# Mutations in a minibinder against a Pseudonocardia CBS domain-containing protein

The binder covers a surface of a CBS domain-containing protein from Pseudonocardia where strands and loops bearing aliphatic and threonine side chains adjoin an acidic helix. The 85-residue minibinder meets it mainly through helices 1 and 3. All structures and binding effects here are computed, not measured.

Target sequence: MPPMVESATPADPVKKIMAELVATVGYDESLRSVAQELVADEVGAVVVTSTGEPLGLISERDLVTVEATGGDLDTRQAADVMTTDLVTARREDSIESVGRLMLDAGVRHIVIKDGDDMVGLVSMRDVLAVLLEPPVSA

Starting binder sequence: MNFNFLMYDIIRELVKEFEKEFEKYYAKYGDIEEYLELFKEGFEKIVKQLPNLTPEQEEYLKKLYDHFRRRLYRFMKREIKKLKQ

A model of the two together, with the target as the first chain:
């Protein structure tokens, strides 16, 4: 489990709280395998890859949508369901601005980039933890 | 960028292999600390084959190891609990 983010403020760059260990699944894995990986890694979203190349994102919410619309987790594959039109931010963007982007875009996860490289992932829960954490003596 | 995702994929496959083999190992030897050491050795063998690591790549690999070691530990604890009913 990554350490809790402490001392971060909403004005700090998002790289301070982002998850650098971005959980992945292969593009041809079943959605049941995706669900198992979300549980095993204790994360809300995974990046879908092909030989290390990031292709898209699948969240817990996406799996719920598949179940709710009658899909079968054993027969559907990650590539069939993943979101490829990713909402992104730069690693130097403020935590507050990333939170606003989540609200404006209606997403719970933001991919963090450094140039063209995906370098991290941040969740709405990560942002909320910063906004609600009581300040500690500096 | 591709280094981190590629290494995540590779070590994820390693840990899945260890998860798959745990019940047989535990039934025979009953030693979770030794099993974690075997995982560490497997990780180190893979890393040893990587040329010219940057300091950032080394830092990522340390975090990657810690992450998957914790995952394997949690898995083993759950499996042992199932065996004890």
């Amino acid at each position: 489990m990554p350490p809790m983010v402490e001392s971060a403020t909403p004005a700090d760059p998002v790289k301070k709280i982002m998850a650098e260990l971005v959980a992945t699944v292969g593009y041809d894995e079943s959605l049941r395998s995706v669900a198992q990986e979300l549980v095993a890694d204790e994360v809300g979203a995974v990046v879908v890859t092909s030989t290390g190349e990031p292709l898209g994102l699948i969240s817990e919410r996406d799996l719920v949508t598949v179940e709710a619309t009658g899909g079968d987790l054993d027969t559907r594959q990650a590539a069939d369901v993943m979101t490829t039109d990713l909402v992104t931010a730069r690693r130097e963007d403020s935590i507050e601005s990333v939170g606003r982007l989540m609200l404006d875009a209606g997403v719970r996860h933001i991919v963090i980039k450094d140039g063209d490289d995906m370098v991290g992932l941040v969740s709405m829960r990560d942002v909320l933890a910063v906004l609600l954490e009581p300040p500690v003596s500096a | 960028m591709n280094f981190n995702f590629l290494m995540y994929d590779i070590i994820r496959e390693l840990v899945k292999e260890f998860e798959k083999e745990f019940e047989k190992y535990y039934a025979k030897y009953g030693d979770i600390e030794e099993y974690l050491e075997l995982f560490k050795e497997g990780f180190e063998k893979i890393v040893k084959q990587l040329p010219n690591l940057t300091p950032e790549q080394e830092e990522y690999l340390k975090k990657l190891y810690d992450h998957f070691r914790r995952r394997l530990y949690r898995f083993m604890k759950r499996e042992i609990k199932k065996l004890k009913q």

Each trial mutates the reference, the best design so far, and is compared with it. Mutations always belong to the binder.

## Trial 1: K63Q/R74K

In helix 3, K63 forms a salt bridge with target E20 and rests on L21. R74 pairs with target E42 and hydrogen-bonds to the A40 backbone. In the prediction, K63Q/R74K seems binding-neutral, and the reference stays.

Q63 only grazes target L21, while K74 keeps the E42 salt bridge without the backbone bond. The E20 pairing appears dispensable in this setting.

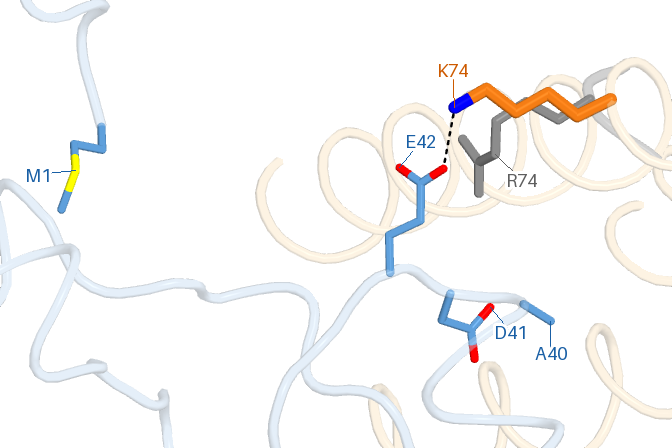
R74K beside target A40, D41 and E42, with the old side chain gray, the new one orange and target residues blue. Here and below, any dashes link polar atoms that lie close in one sampled model; the discussion ignores those that don't recur across predictions.

## Trial 2: L6M/R71M

L6 in helix 1 brushes target T51 and G52. R71 in helix 3 forms salt bridges with target E37 and D41 and lies against A40. All told, the L6M/R71M variant is predicted to bind far more weakly.

M6 skims target G52, and M71 lies against A40 and D41 with no charge to offer. The lost salt bridges are the likelier cause, although neither mutation is tested alone.

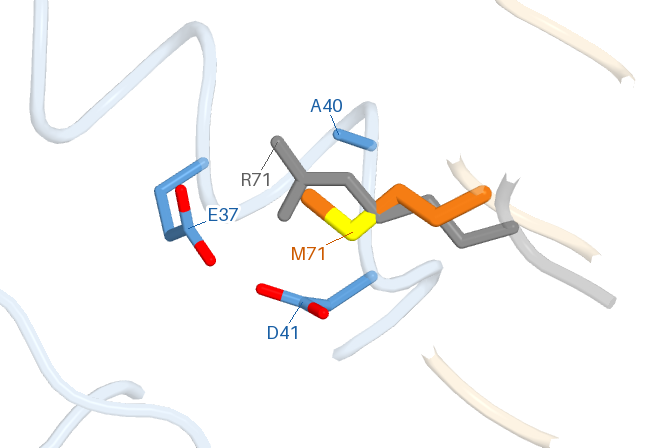
R71M with target E37, A40 and D41.

## Trial 3: F5M/R12V

In helix 1, F5 sits in a patch formed by target V22, T24, V47, G52, P54 and M118. R12 pairs with target E29 and E37 and bonds to the T24 backbone. Predicted binding after F5M/R12V is worse than that of the reference.

M5 retains most of the patch, but V12 scarcely reaches target E37, which binder K16 now engages. The lysine may compensate only partly for the missing arginine, and M5 may also carry a cost.

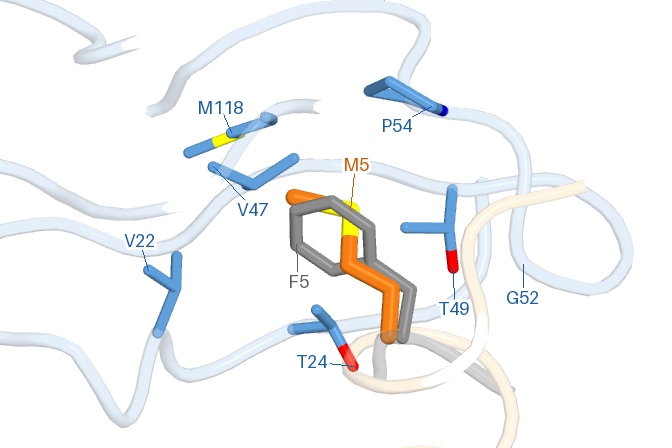
F5M among target V22, T24, V47, G52, P54 and M118.

## Trial 4: F5D/R71F

F5 occupies the largely nonpolar patch around target V22 and M118, and R71 bridges target E37 and D41. In the model, F5D/R71F seems to hurt binding severely.

The binder cannot be placed reliably, so its new contacts are unknown. A carboxylate facing nonpolar groups and a phenyl ring facing acids are both plausible mismatches.

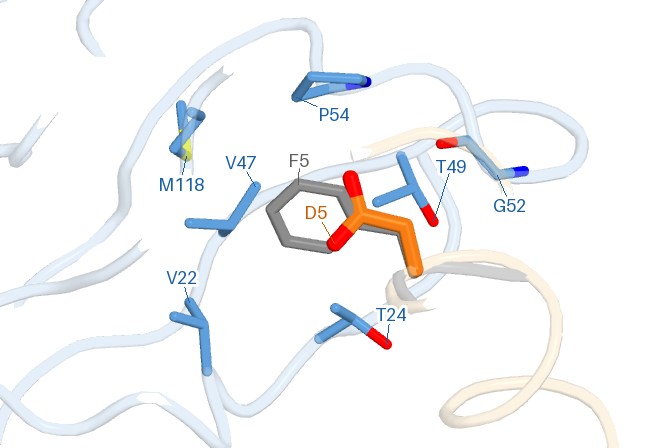
F5D, laid onto the reference pose, with target V22, T24, V47, P54 and M118.

## Trial 5: R70Y/R71H

R70 in helix 3 has no stable target contact, whereas neighboring R71 pairs with target E37 and D41. Overall, the R70Y/R71H variant is computed to bind much more weakly.

Y70 also stays unengaged, and H71 touches only target A40. Histidine, shorter and mostly neutral, probably cannot stand in for arginine between the acids.

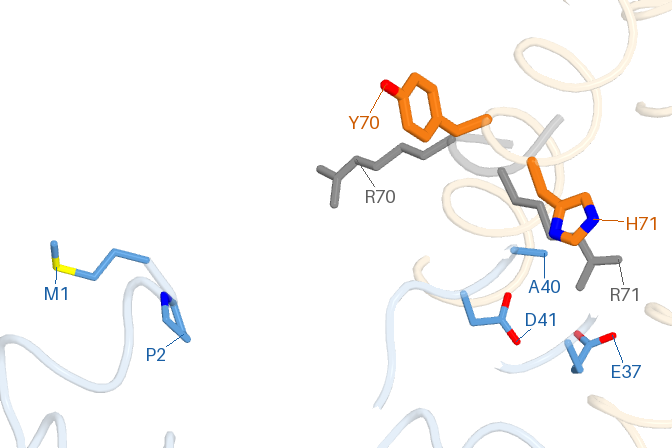
R70Y/R71H with target E37, A40 and D41.

## Trial 6: M1P/D9E

The binder's N-terminal M1 leans on target D117. D9 in helix 1 hydrogen-bonds to target T24, T49 and the G52 backbone. Modelled binding after M1P/D9E is better than that of the reference, and both mutations are carried forward.

P1 makes no lasting contact. E9 gives up target T24, keeps its other bonds and lies against T51, as binder L6 now does. Closer packing on this loop may help, but the mutations' effects cannot be separated.

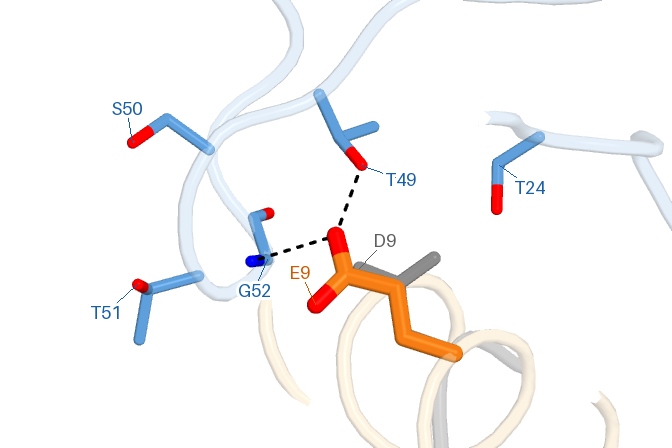
D9E with target T24, T49, T51 and G52.

## Trial 7: R71I/R74M

R71 and R74 together engage target E37, A40, D41 and E42. By prediction, R71I/R74M seems to hurt binding greatly.

I71 only brushes target A40 and D41, and M74 finds no steady partner. Nonpolar side chains presumably leave this acidic cluster without countercharge.

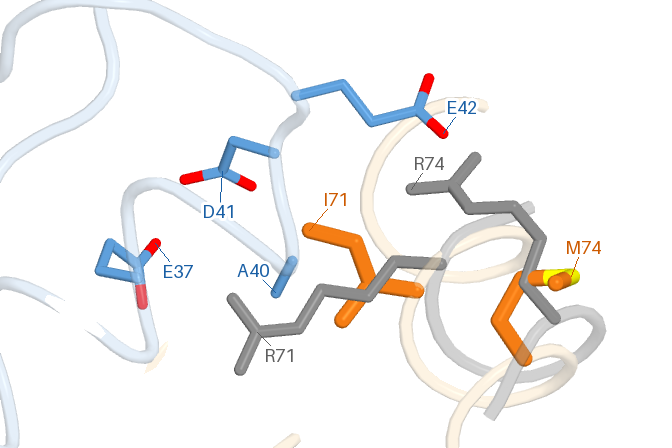
R71I/R74M with target E37, A40, D41 and E42.

## Trial 8: F5L/Y8F

F5 fills the patch around target V22 and M118. One turn along, Y8 lies over target L21 through T24 and hydrogen-bonds to D41. All told, the F5L/Y8F variant is predicted to bind more strongly and becomes the reference.

L5 keeps the patch except target V47. F8 retains the ring's packing without the D41 bond, and binder N2 gains a bond to the target M118 backbone. The hydroxyl thus appears unnecessary, and the pair may let the N-terminus settle more favorably.

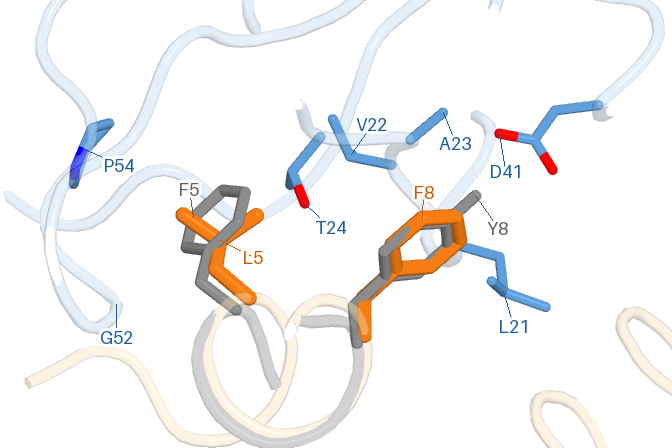
F5L/Y8F with target L21, V22, A23, T24, D41, G52 and P54.

## Trial 9: R12L/Y60D

R12 contacts target V25 and pairs with E29 and E37, while Y60 in helix 3 covers target L21. Computed binding after R12L/Y60D is far worse than that of the reference.

No dependable bound arrangement emerges. Removing a positive charge and adding a negative one probably suits this acidic surface poorly, and aspartate would be a poor cover for target L21.

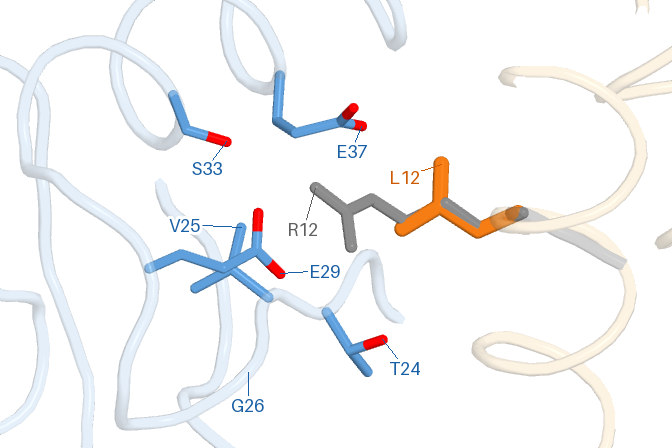
R12L, laid onto the reference pose, with target T24, V25, E29 and E37.

## Trial 10: E9D/K16R

E9 bonds to target T49 and the G52 backbone and touches T51. K16, farther along helix 1, just reaches target E29. In the model, E9D/K16R seems to help binding, and this variant becomes the reference.

The restored D9 regains target T24. R16 forms salt bridges with target E29 and E37 and a hydrogen bond to S33, while binder R12 trades its E37 salt bridge for a bond to T24. Arginine's broad guanidinium group plausibly links these partners better than lysine does, though the reversion may contribute.

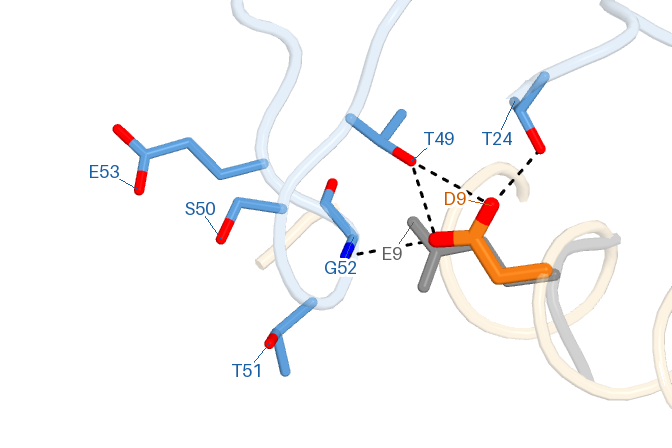
E9D with target T24, T49, T51 and G52.

## Trial 11: L6F/R74K

L6 rests on target T51 and G52, and R74 holds target E42 and the A40 backbone. On balance, the L6F/R74K variant is expected to bind more weakly.

F6 touches the same residues as leucine. K74 keeps the salt bridge but loses the backbone bond and the packing against target E42. That loss may matter here, although R74K is tolerated alongside K63Q in trial 1.

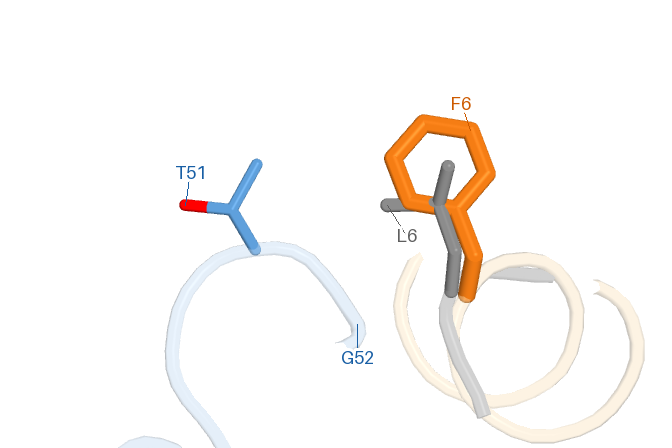
L6F with target T51 and G52.

## Trial 12: R74K/I80V

R74 engages target A40 and E42, while I80, later in helix 3, has no regular target contact. Predicted binding after R74K/I80V is worse than that of the reference.

K74 again keeps only the salt bridge, and V80 stays off the target. Together with trial 11, this suggests a preference for arginine, but trial 1 implies that it depends on the surrounding sequence. An effect of V80 within the binder is also possible.

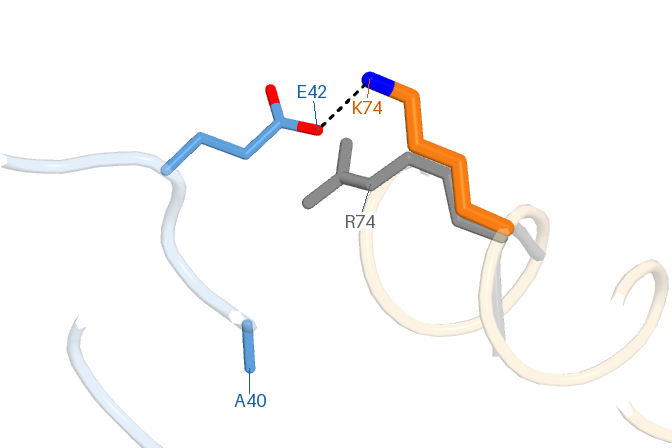
R74K with target A40 and E42.

## Trial 13: Y60F/H67Y

Y60 and H67 in helix 3 both lie against target L21, and H67 also touches and hydrogen-bonds to target D41. As computed, Y60F/H67Y seems to hurt binding sharply.

F60 and Y67 keep the same partners, so their own contacts do not explain the drop. Elsewhere, binder L5 loses target T24 and binder F8 loses target L21, hinting that the bulkier Y67 may shift helix 1.

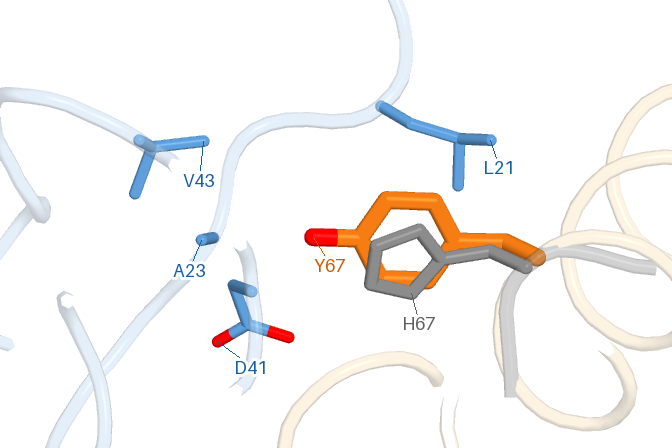
H67Y with target L21, A23, D41 and V43.

## Trial 14: L5W/F8H

L5 sits among target V22, T24, T49, G52, P54 and M118, and F8 spans target L21 through T24. Taken together, L5W/F8H gives a variant predicted to bind far more weakly.

W5 fills the patch and bonds to the target M118 backbone. H8 bonds to the target V22 backbone but stays packed only against T24. Binder N2 loses its bonds to target G52 and M118, and binder R16 loses target S33. Crowding by tryptophan and poorer nonpolar cover by histidine may outweigh the new bonds.

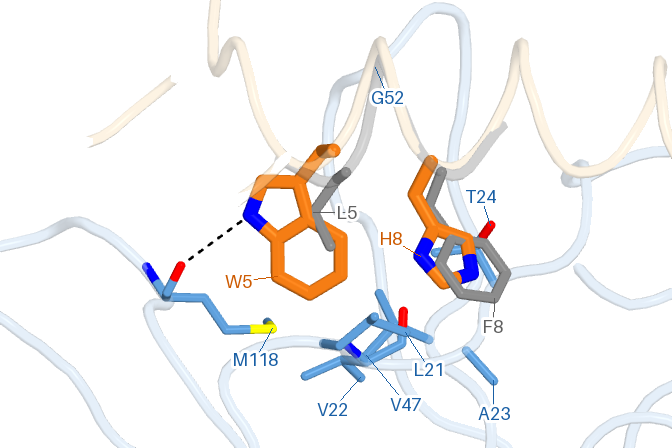
L5W/F8H with target L21, V22, T24, V47, G52 and M118.

## Trial 15: L5F/F18Y

L5 occupies the patch around target V22 and M118, while F18 in helix 1 makes no persistent target contact. Modelled binding after L5F/F18Y is on par with that of the reference, which is retained.

F5 reaches target V47 in place of T49, and Y18 remains unengaged. The patch seems to accept leucine and phenylalanine about equally.

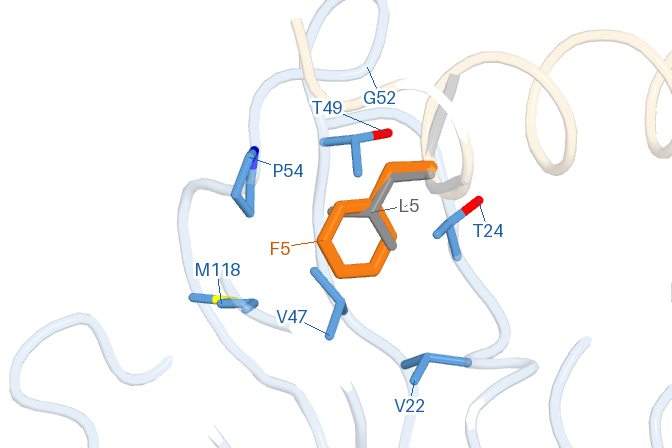
L5F among target V22, T24, V47, T49, P54 and M118.

## Trial 16: F8L/R74Q

F8 covers target L21 through T24, and R74 holds target A40 and E42. In the prediction, F8L/R74Q seems to hurt binding badly.

L8 reaches only target L21 and V22, and Q74 has no stable partner. Binder L5 also loses target V22 and T24, and binder N2 its bond to G52. Reduced packing and a lost salt bridge probably weaken both helices' hold.

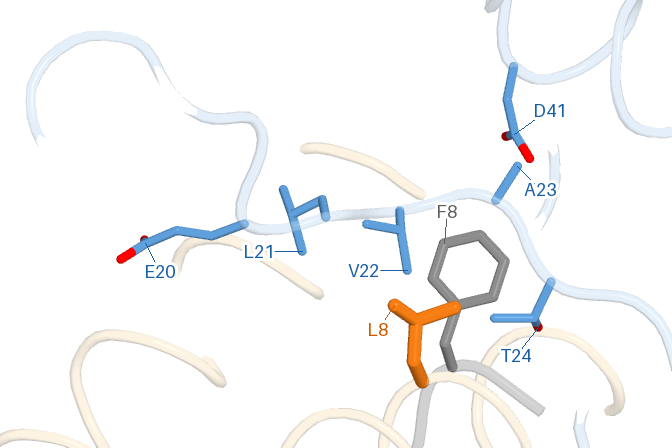
F8L with target L21, V22, A23 and T24.

## The M1P/F5L/Y8F/K16R design

The best design overall is that of trial 10, carrying M1P/F5L/Y8F/K16R with position 9 back at aspartate. It is predicted to bind far better than the starting design, and its interface is modelled with confidence.

Final binder sequence: PNFNLLMFDIIRELVREFEKEFEKYYAKYGDIEEYLELFKEGFEKIVKQLPNLTPEQEEYLKKLYDHFRRRLYRFMKREIKKLKQ

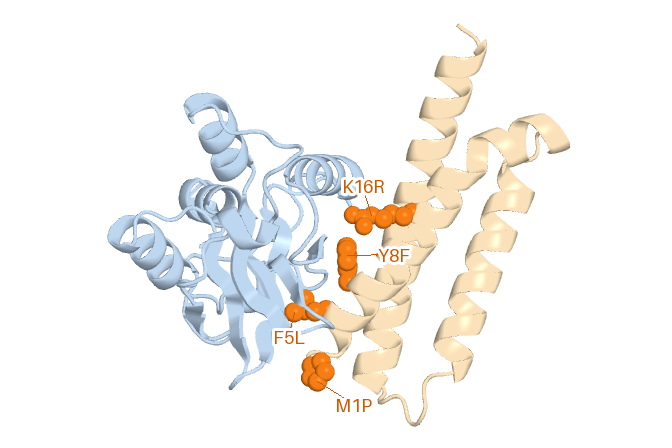
The final complex, with the target pale blue, the binder pale orange and side chains that differ from the start as orange spheres.

## What the target wants from a binder

Because mutations come in pairs, preferences at single positions are inferences. On the target's strands and loops, the predictions favor leucine or phenylalanine at binder position 5, against target V22, P54 and M118, and phenylalanine at position 8, across target L21 through T24. At position 9, aspartate or glutamate can bond to target T49 and the G52 backbone. Binder Y60 and H67 are best retained beside target L21.

Along the acidic helix and nearby loops, the predictions favor arginines: at binder positions 12 and 16 for target E29 and E37, at 71 for E37 and D41, and at 74 for E42 and the A40 backbone. Every variant lacking R71 is predicted to bind far more weakly. The predictions disfavor variants with uncharged residues at 12, 71 or 74, aspartate or tryptophan at 5, histidine or leucine at 8, aspartate at 60, or the Y60F/H67Y pair.